The starting design was a nanobody modelled against an acylphosphatase from Oscillospiraceae.

Target sequence: MPAASFLKDVYKIMRYRVKVTGMVQGVGFRYYVSQSAANLGLTGWVKNQWDASVSLEVQGSACKLEQFLKEVQYGNAFAQVDALDCKKIAEQPGESRFEIIR

Starting nanobody: EVQLVESGGGTVQPGGSLRLSCEVSGTDISIYTVGWDRQAPGKQRELVATITNDGNPGYADSVKGRFAISRDKDKNTVYLEMNNLKPEDTAVYYCDVWRYRKITIYGEDSWGQGTQVTVSS

Modelled complex:
Amino acid sequence: MPAASFLKDVYKIMRYRVKVTGMVQGVGFRYYVSQSAANLGLTGWVKNQWDASVSLEVQGSACKLEQFLKEVQYGNAFAQVDALDCKKIAEQPGESRFEIIR
Amino acid sequence: EVQLVESGGGTVQPGGSLRLSCEVSGTDISIYTVGWDRQAPGKQRELVATITNDGNPGYADSVKGRFAISRDKDKNTVYLEMNNLKPEDTAVYYCDVWRYRKITIYGEDSWGQGTQVTVSS
């Protein structure tokens, strides 16, 4: 029980809802985000929003999420990411992939 | 720490009106973009309305002409006036604050529980 509880804290699965602002639409950014998530074993989705932002939800281990957020902030060659607004939300059990949503 | 409290939801008939409020503490809403999302059961959360720090409002196509976002800087409160409500507007409504800094992370206790809007005949 204590050892399992300790491991749960270290490798806890977390989920974030993220809003990305900047010059992030029409520049291949959703594909870049989806590839970054897949390479890190994260699940969730990414979507363009009508206000020119990109919204996503992403789920996985804390350390992989931290790396993912750095990669999203860095962006691809054509995107300019001005800010990430991240909210911790409840995890979604049974999620197995990261999807681009239109 | 930023905290958001939504209120003003309820049950109305189609064509009815509601006014949602979001009281914000721990930050000054006048320097950020703020807005409203909604989520219906079994559906993805969608962005409904925003108002920039300069006061410029924006709306999803599904609500244009029916919803109006505003704010009261003295009360640090964001409002969503909803008119001509339809069954498809039924959802939990959440308010949001966007910071322009690089990365801002809010814990679960830093954002509101939402307010239920139900439109039924």

The nanobody's CDR3 loop lay along a target strand, where binder Lys102, Thr104 and Tyr106 paired with the backbone of target Leu84, Cys86 and Lys88. Binder Leu47, Thr50 and Ala60 gathered around target Trp50. Numbering is sequential along each chain and follows no antibody scheme.

All structures and outcomes here were computed, and none was confirmed by experiment. Each mutant was made from the best design so far, and residues belong to the binder unless labelled as the target's.

## Mutant 1: D96F + Y106D

In CDR3, Asp96 formed a salt bridge with target Lys87, and Tyr106 rested against target Asp85 and Lys87. Relative to the start, the substitutions greatly weakened the predicted association. No reliable pose emerged, perhaps because a charge pair and an aromatic contact were removed together.

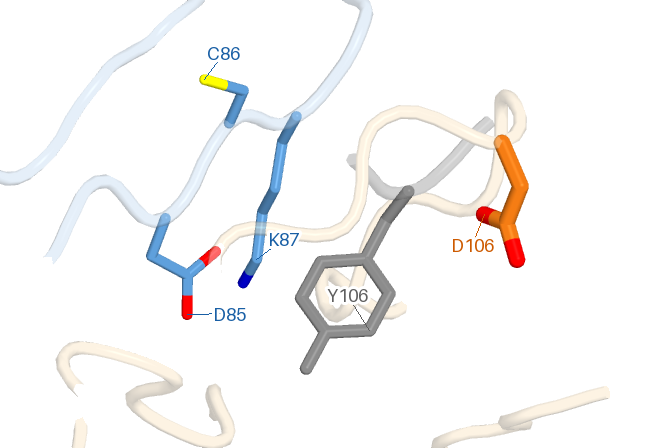
Y106D laid onto the earlier pose, with the old side chain gray, the new one orange, and target Asp85, Cys86 and Lys87 blue. The close-ups each come from a single predicted structure, whose polar contacts are dashed; some don't hold up in repeat predictions, and the text doesn't count them.

## Mutant 2: G58Y + Y59V

Gly58 and Tyr59 in CDR2 only grazed target Trp50. Under these substitutions, predicted affinity fell sharply. The binder could not be placed with confidence, and one possibility is that tyrosine did not fit where glycine had been.

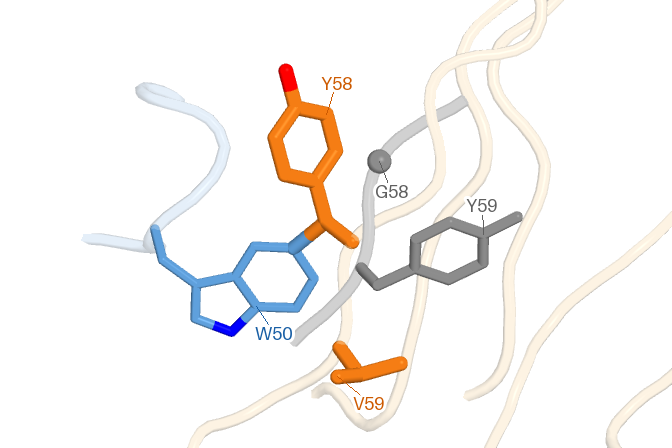
G58Y + Y59V beside target Trp50.

## Mutant 3: Y100P + R101D

Tyr100 and Arg101 in CDR3 brushed target Asp82 and Ala83. With both replaced, the nanobody ended up a stronger predicted binder, and the pair was kept. The new residues made only light contact, but Thr104 gained a hydrogen bond to target Asp85, suggesting an indirect effect on loop shape.

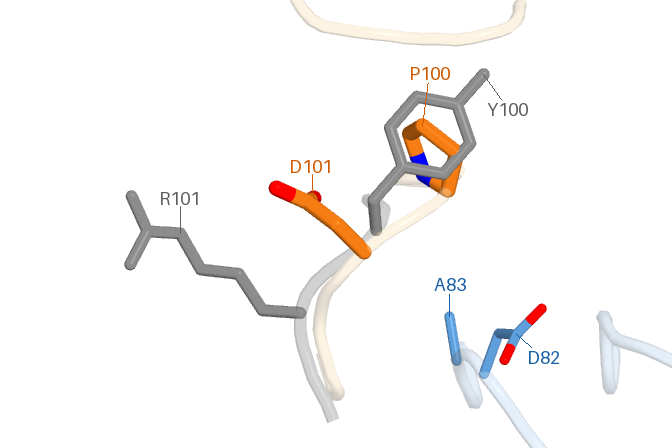
Y100P + R101D near target Asp82 and Ala83.

## Mutant 4: Y59V + K102D

Tyr59 grazed target Trp50, while Lys102 now lightly touched target Ala83, Leu84 and Asp85. The substitutions appeared to leave predicted affinity lower and were dropped. Asp102 paired with the backbone of target Leu84, but Thr104 lost its bond to target Asp85. Another negative charge may have suited this acidic stretch poorly.

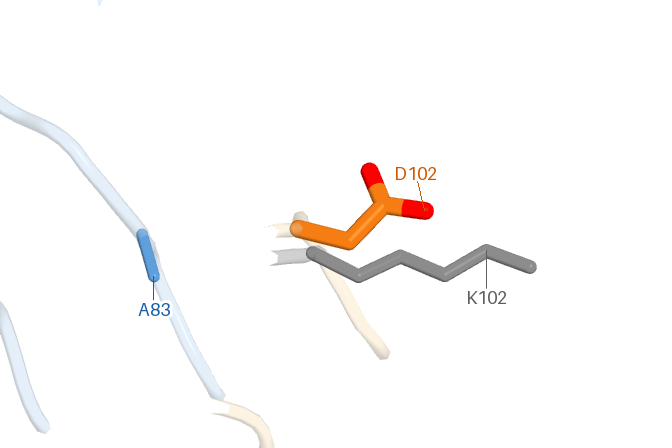
K102D beside target Ala83.

## Mutant 5: P100W + I103N + E108I

Pro100 skimmed target Thr21, Asp82 and Ala83, Ile103 lay against target Gln73 and Leu84, and Glu108 met target Lys88. Relative to the best design so far, the trio greatly weakened the modelled association. No dependable pose remained. Making position 103 polar may have cost hydrophobic packing, although that change was not isolated.

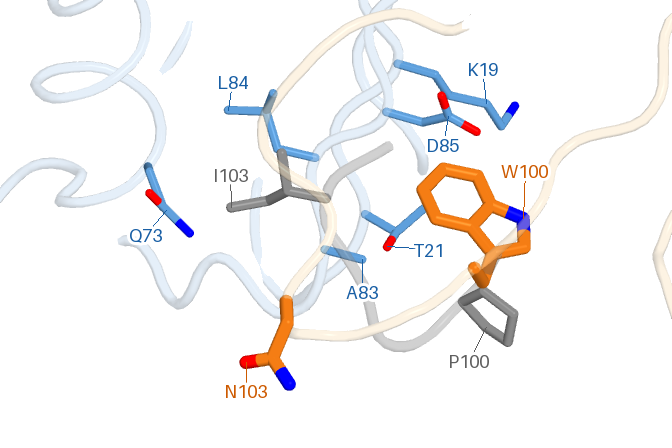
P100W + I103N with target residues including Thr21, Gln73 and Leu84.

## Mutant 6: Y59F + D96T

Tyr59 and Asp96 made marginal contact with target Trp50 and Lys87, respectively. Under these substitutions, computed affinity held about steady, and neither was kept. Phe59 still grazed the target, while Thr96 made no lasting contact. Arg99, Thr104 and Tyr106 each lost a hydrogen bond, so the contacts did not explain the tolerance.

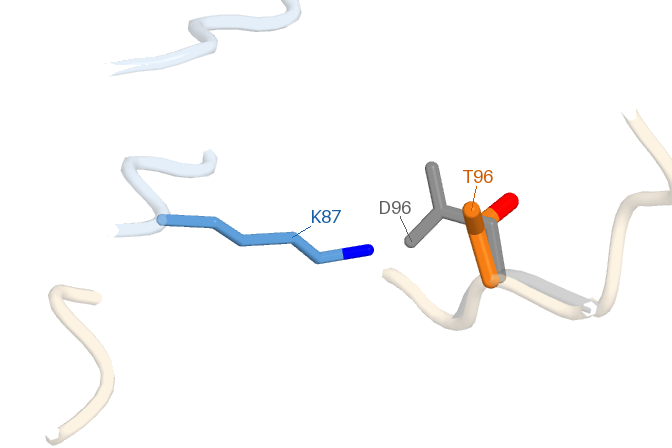
D96T near target Lys87.

## Mutant 7: T33N + R99H

Thr33 in CDR1 had no stable target contact, and Arg99 made a backbone hydrogen bond to target Asp85. The swap gave a stronger predicted binder and was carried forward. Asn33 stayed clear, His99 brushed target Ala83 and Asp85, and Tyr106 replaced Thr104 in hydrogen bonding to that aspartate. These shifts offered no clear explanation.

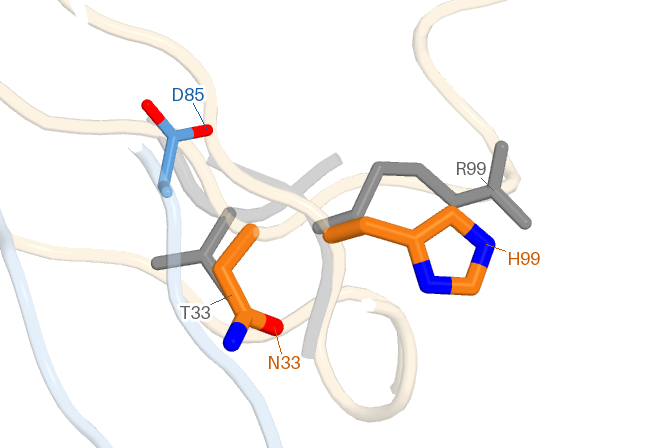
R99H + T33N with target Asp85.

## Mutant 8: I31D + I103F

Ile31 in CDR1 lacked a lasting contact, whereas Ile103 lay against target Gln73, Ala83 and Leu84. The pair seemed to leave predicted affinity higher and was retained. Asp31 remained out of contact, but Phe103 kept the old partners and added target Val81 and Asp82. The broad ring probably covered this surface better.

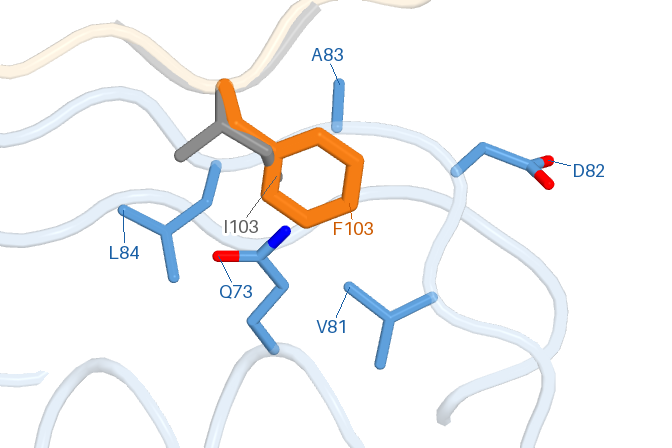
I103F against target Gln73 and Val81 through Leu84.

## Mutant 9: P100I + D101G + F103I

Pro100 and Asp101 skimmed target Asp82 and Ala83, within the patch covered by Phe103. The substitutions greatly weakened the predicted association. Ile100 lost contact, Gly101 stayed peripheral, and Ile103 reached only target Gln73 and Leu84. Val97 also lost a backbone hydrogen bond to target Lys87. Reduced packing and a looser loop may both have contributed.

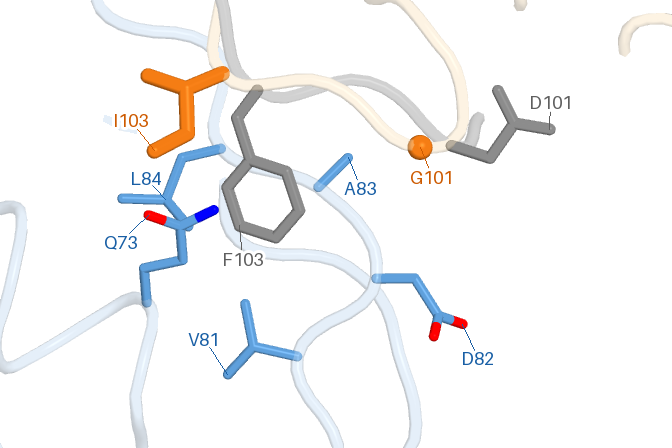
F103I + D101G near target Gln73 and Val81 through Leu84.

## Mutant 10: G58Y + K102D + F103P

Gly58 grazed target Trp50, Lys102 paired with the backbone of target Leu84, and Phe103 covered its patch. Under these substitutions, expected affinity dropped steeply, leaving no trustworthy pose. Proline may have distorted the paired strand, although the other two substitutions had already appeared in poorer mutants.

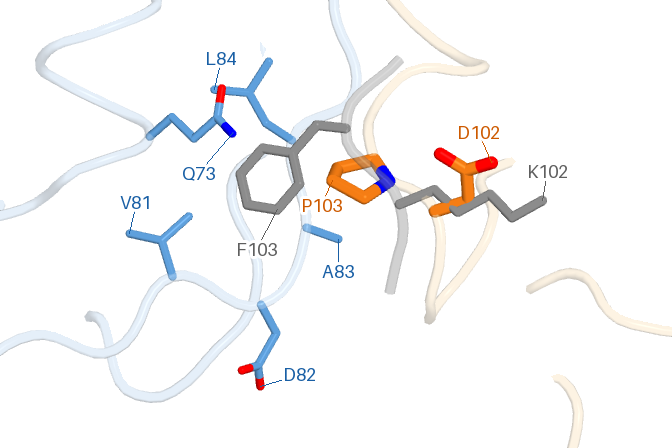
F103P + K102D laid onto the earlier pose, with target Gln73 and Val81 through Leu84.

## Mutant 11: T50I + Y59D + F103Y

Thr50 pressed against target Trp50, Tyr59 brushed it, and Phe103 spanned target Gln73 and Val81 through Leu84. With all three exchanged, the nanobody ended up a much weaker predicted binder. Its placement was uncertain, and a disturbance at either patch could have been responsible.

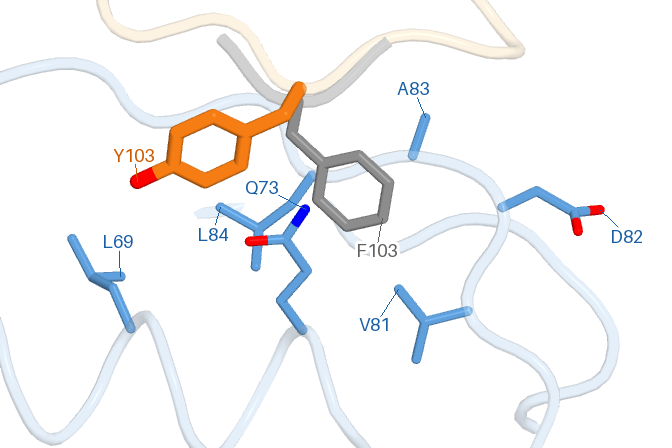
F103Y with target Leu69, Gln73 and Val81 through Leu84.

## Mutant 12: Y59W + E108Q

Tyr59 lightly touched target Trp50, and Glu108 formed a salt bridge with target Lys88. The pair appeared to leave modelled affinity about where it was and was not adopted. Trp59 and Gln108 only grazed those partners, while Asp109 settled against target Lys88, possibly offsetting the lost bridge.

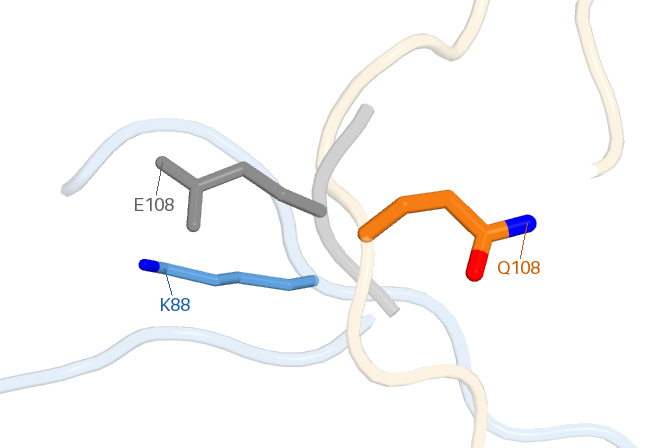
E108Q beside target Lys88.

## Mutant 13: D101P + E108Y

Asp101 skimmed target Asp82 and Ala83, and Glu108 paired with target Lys88. Relative to the best design so far, the substitutions greatly weakened the computed association. Pro101 leaned on target Asp82. Tyr108 and Phe103 now bonded to the backbone of target Cys86 and Asp82, respectively, while Lys102 lost its bond to target Leu84. The loop had apparently slipped into a less favorable register.

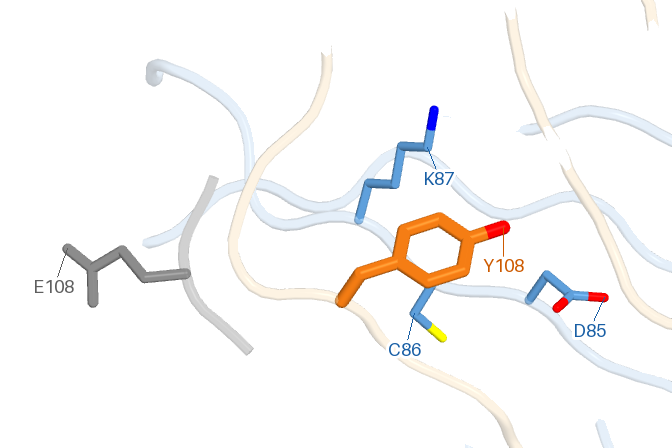
E108Y with target Asp85, Cys86 and Lys87, the old binder laid onto the new pose.

## Mutant 14: T104D + I105S

Thr104 paired with the backbone of target Leu84 and Cys86, and Ile105 rested on that cysteine. Under these substitutions, predicted affinity went far down, and no credible pose was found. Aspartate and serine favor strands less than the beta-branched residues they replaced, which may have undermined the pairing.

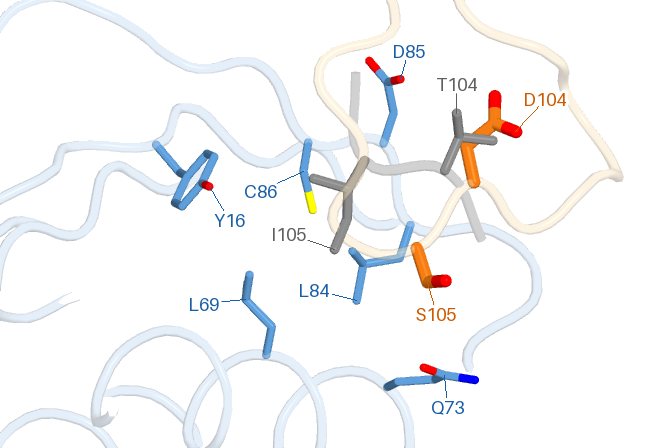
T104D + I105S with target residues including Leu84, Asp85 and Cys86.

## Mutant 15: F103L + I105V

Phe103 covered its broad patch, and Ile105 touched target Cys86. With smaller side chains swapped in, the nanobody ended up a weaker predicted binder. Val105 kept its contact and Tyr106 gained a backbone bond to target Lys88, but Leu103 reached only target Leu84. Hydrophobic character alone seemed insufficient without the coverage.

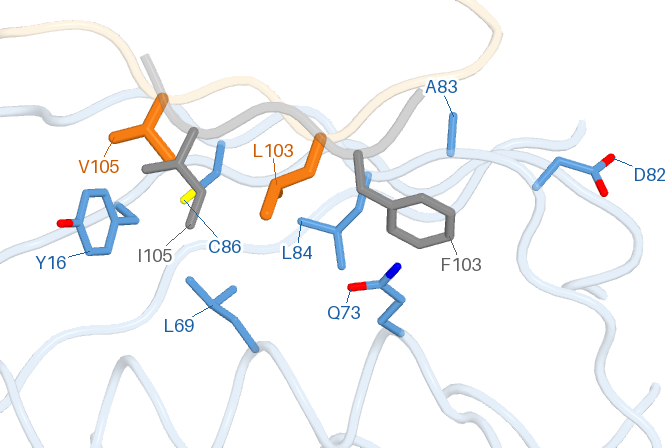
F103L + I105V with target residues including Gln73, Leu84 and Cys86.

## Mutant 16: Y59R + K102L

Tyr59 grazed target Trp50, and Lys102 bonded to target Leu84 through its backbone. The pair seemed to leave predicted affinity essentially unchanged and was not kept. Both contacts persisted, plausibly because neither required the original side chain.

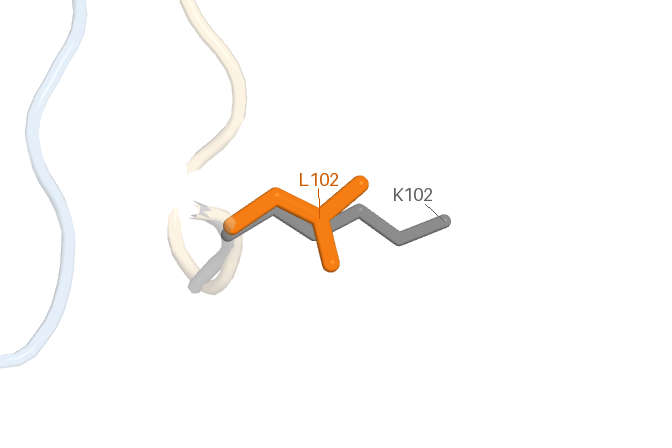
K102L, with no target residue near enough to be drawn.

## Mutant 17: Y59K + T104I + S110I

Tyr59 brushed target Trp50, Thr104 paired with target Leu84 and Cys86, and Ser110 rested on target Lys87. The trio strengthened the predicted association and was kept. All three positions retained their partners, so the contacts did not explain the gain. Isoleucine may have supported the strand at 104 or packed better along the target lysine at 110.

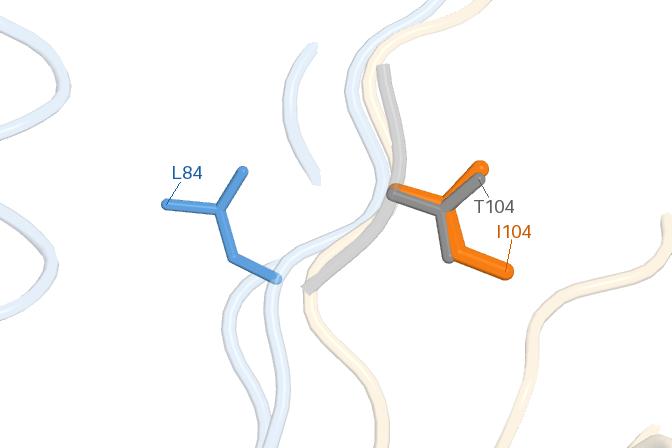
T104I beside target Leu84.

## The resulting design

Mutant 17 was the best overall and was predicted to bind far better than the start. It carried I31D + T33N + Y59K + R99H + Y100P + R101D + I103F + T104I + S110I.

Final sequence: EVQLVESGGGTVQPGGSLRLSCEVSGTDISDYNVGWDRQAPGKQRELVATITNDGNPGKADSVKGRFAISRDKDKNTVYLEMNNLKPEDTAVYYCDVWHPDKFIIYGEDIWGQGTQVTVSS

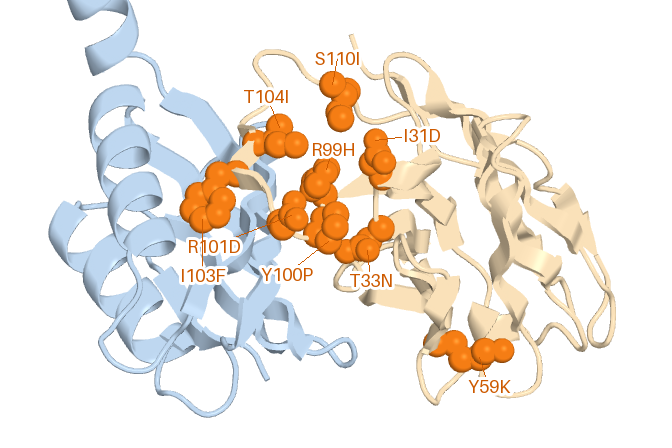
The final complex, with the target pale blue, the binder pale orange and side chains that differ from the start as orange spheres.

The predictions favored a CDR3 whose backbone at 102, 104 and 106 paired with target Leu84 and Cys86. They favored phenylalanine at 103 for broad coverage, beta-branched residues at 104 and 105, and Pro100 with Asp101 leading into the strand. Asp96, Tyr106, Ile110 and Trp111 surrounded target Lys87, while Leu47, Thr50 and Ala60 held target Trp50. Position 59 accepted aromatic or basic side chains, and the salt bridges at 96 and 108 appeared dispensable.

The predictions disfavored smaller or more polar residues at 103, aspartate at 102, 104 or 106, tyrosine at 58, and changes that shifted the strand's register. Because substitutions were always made in groups, each of these preferences remains an inference.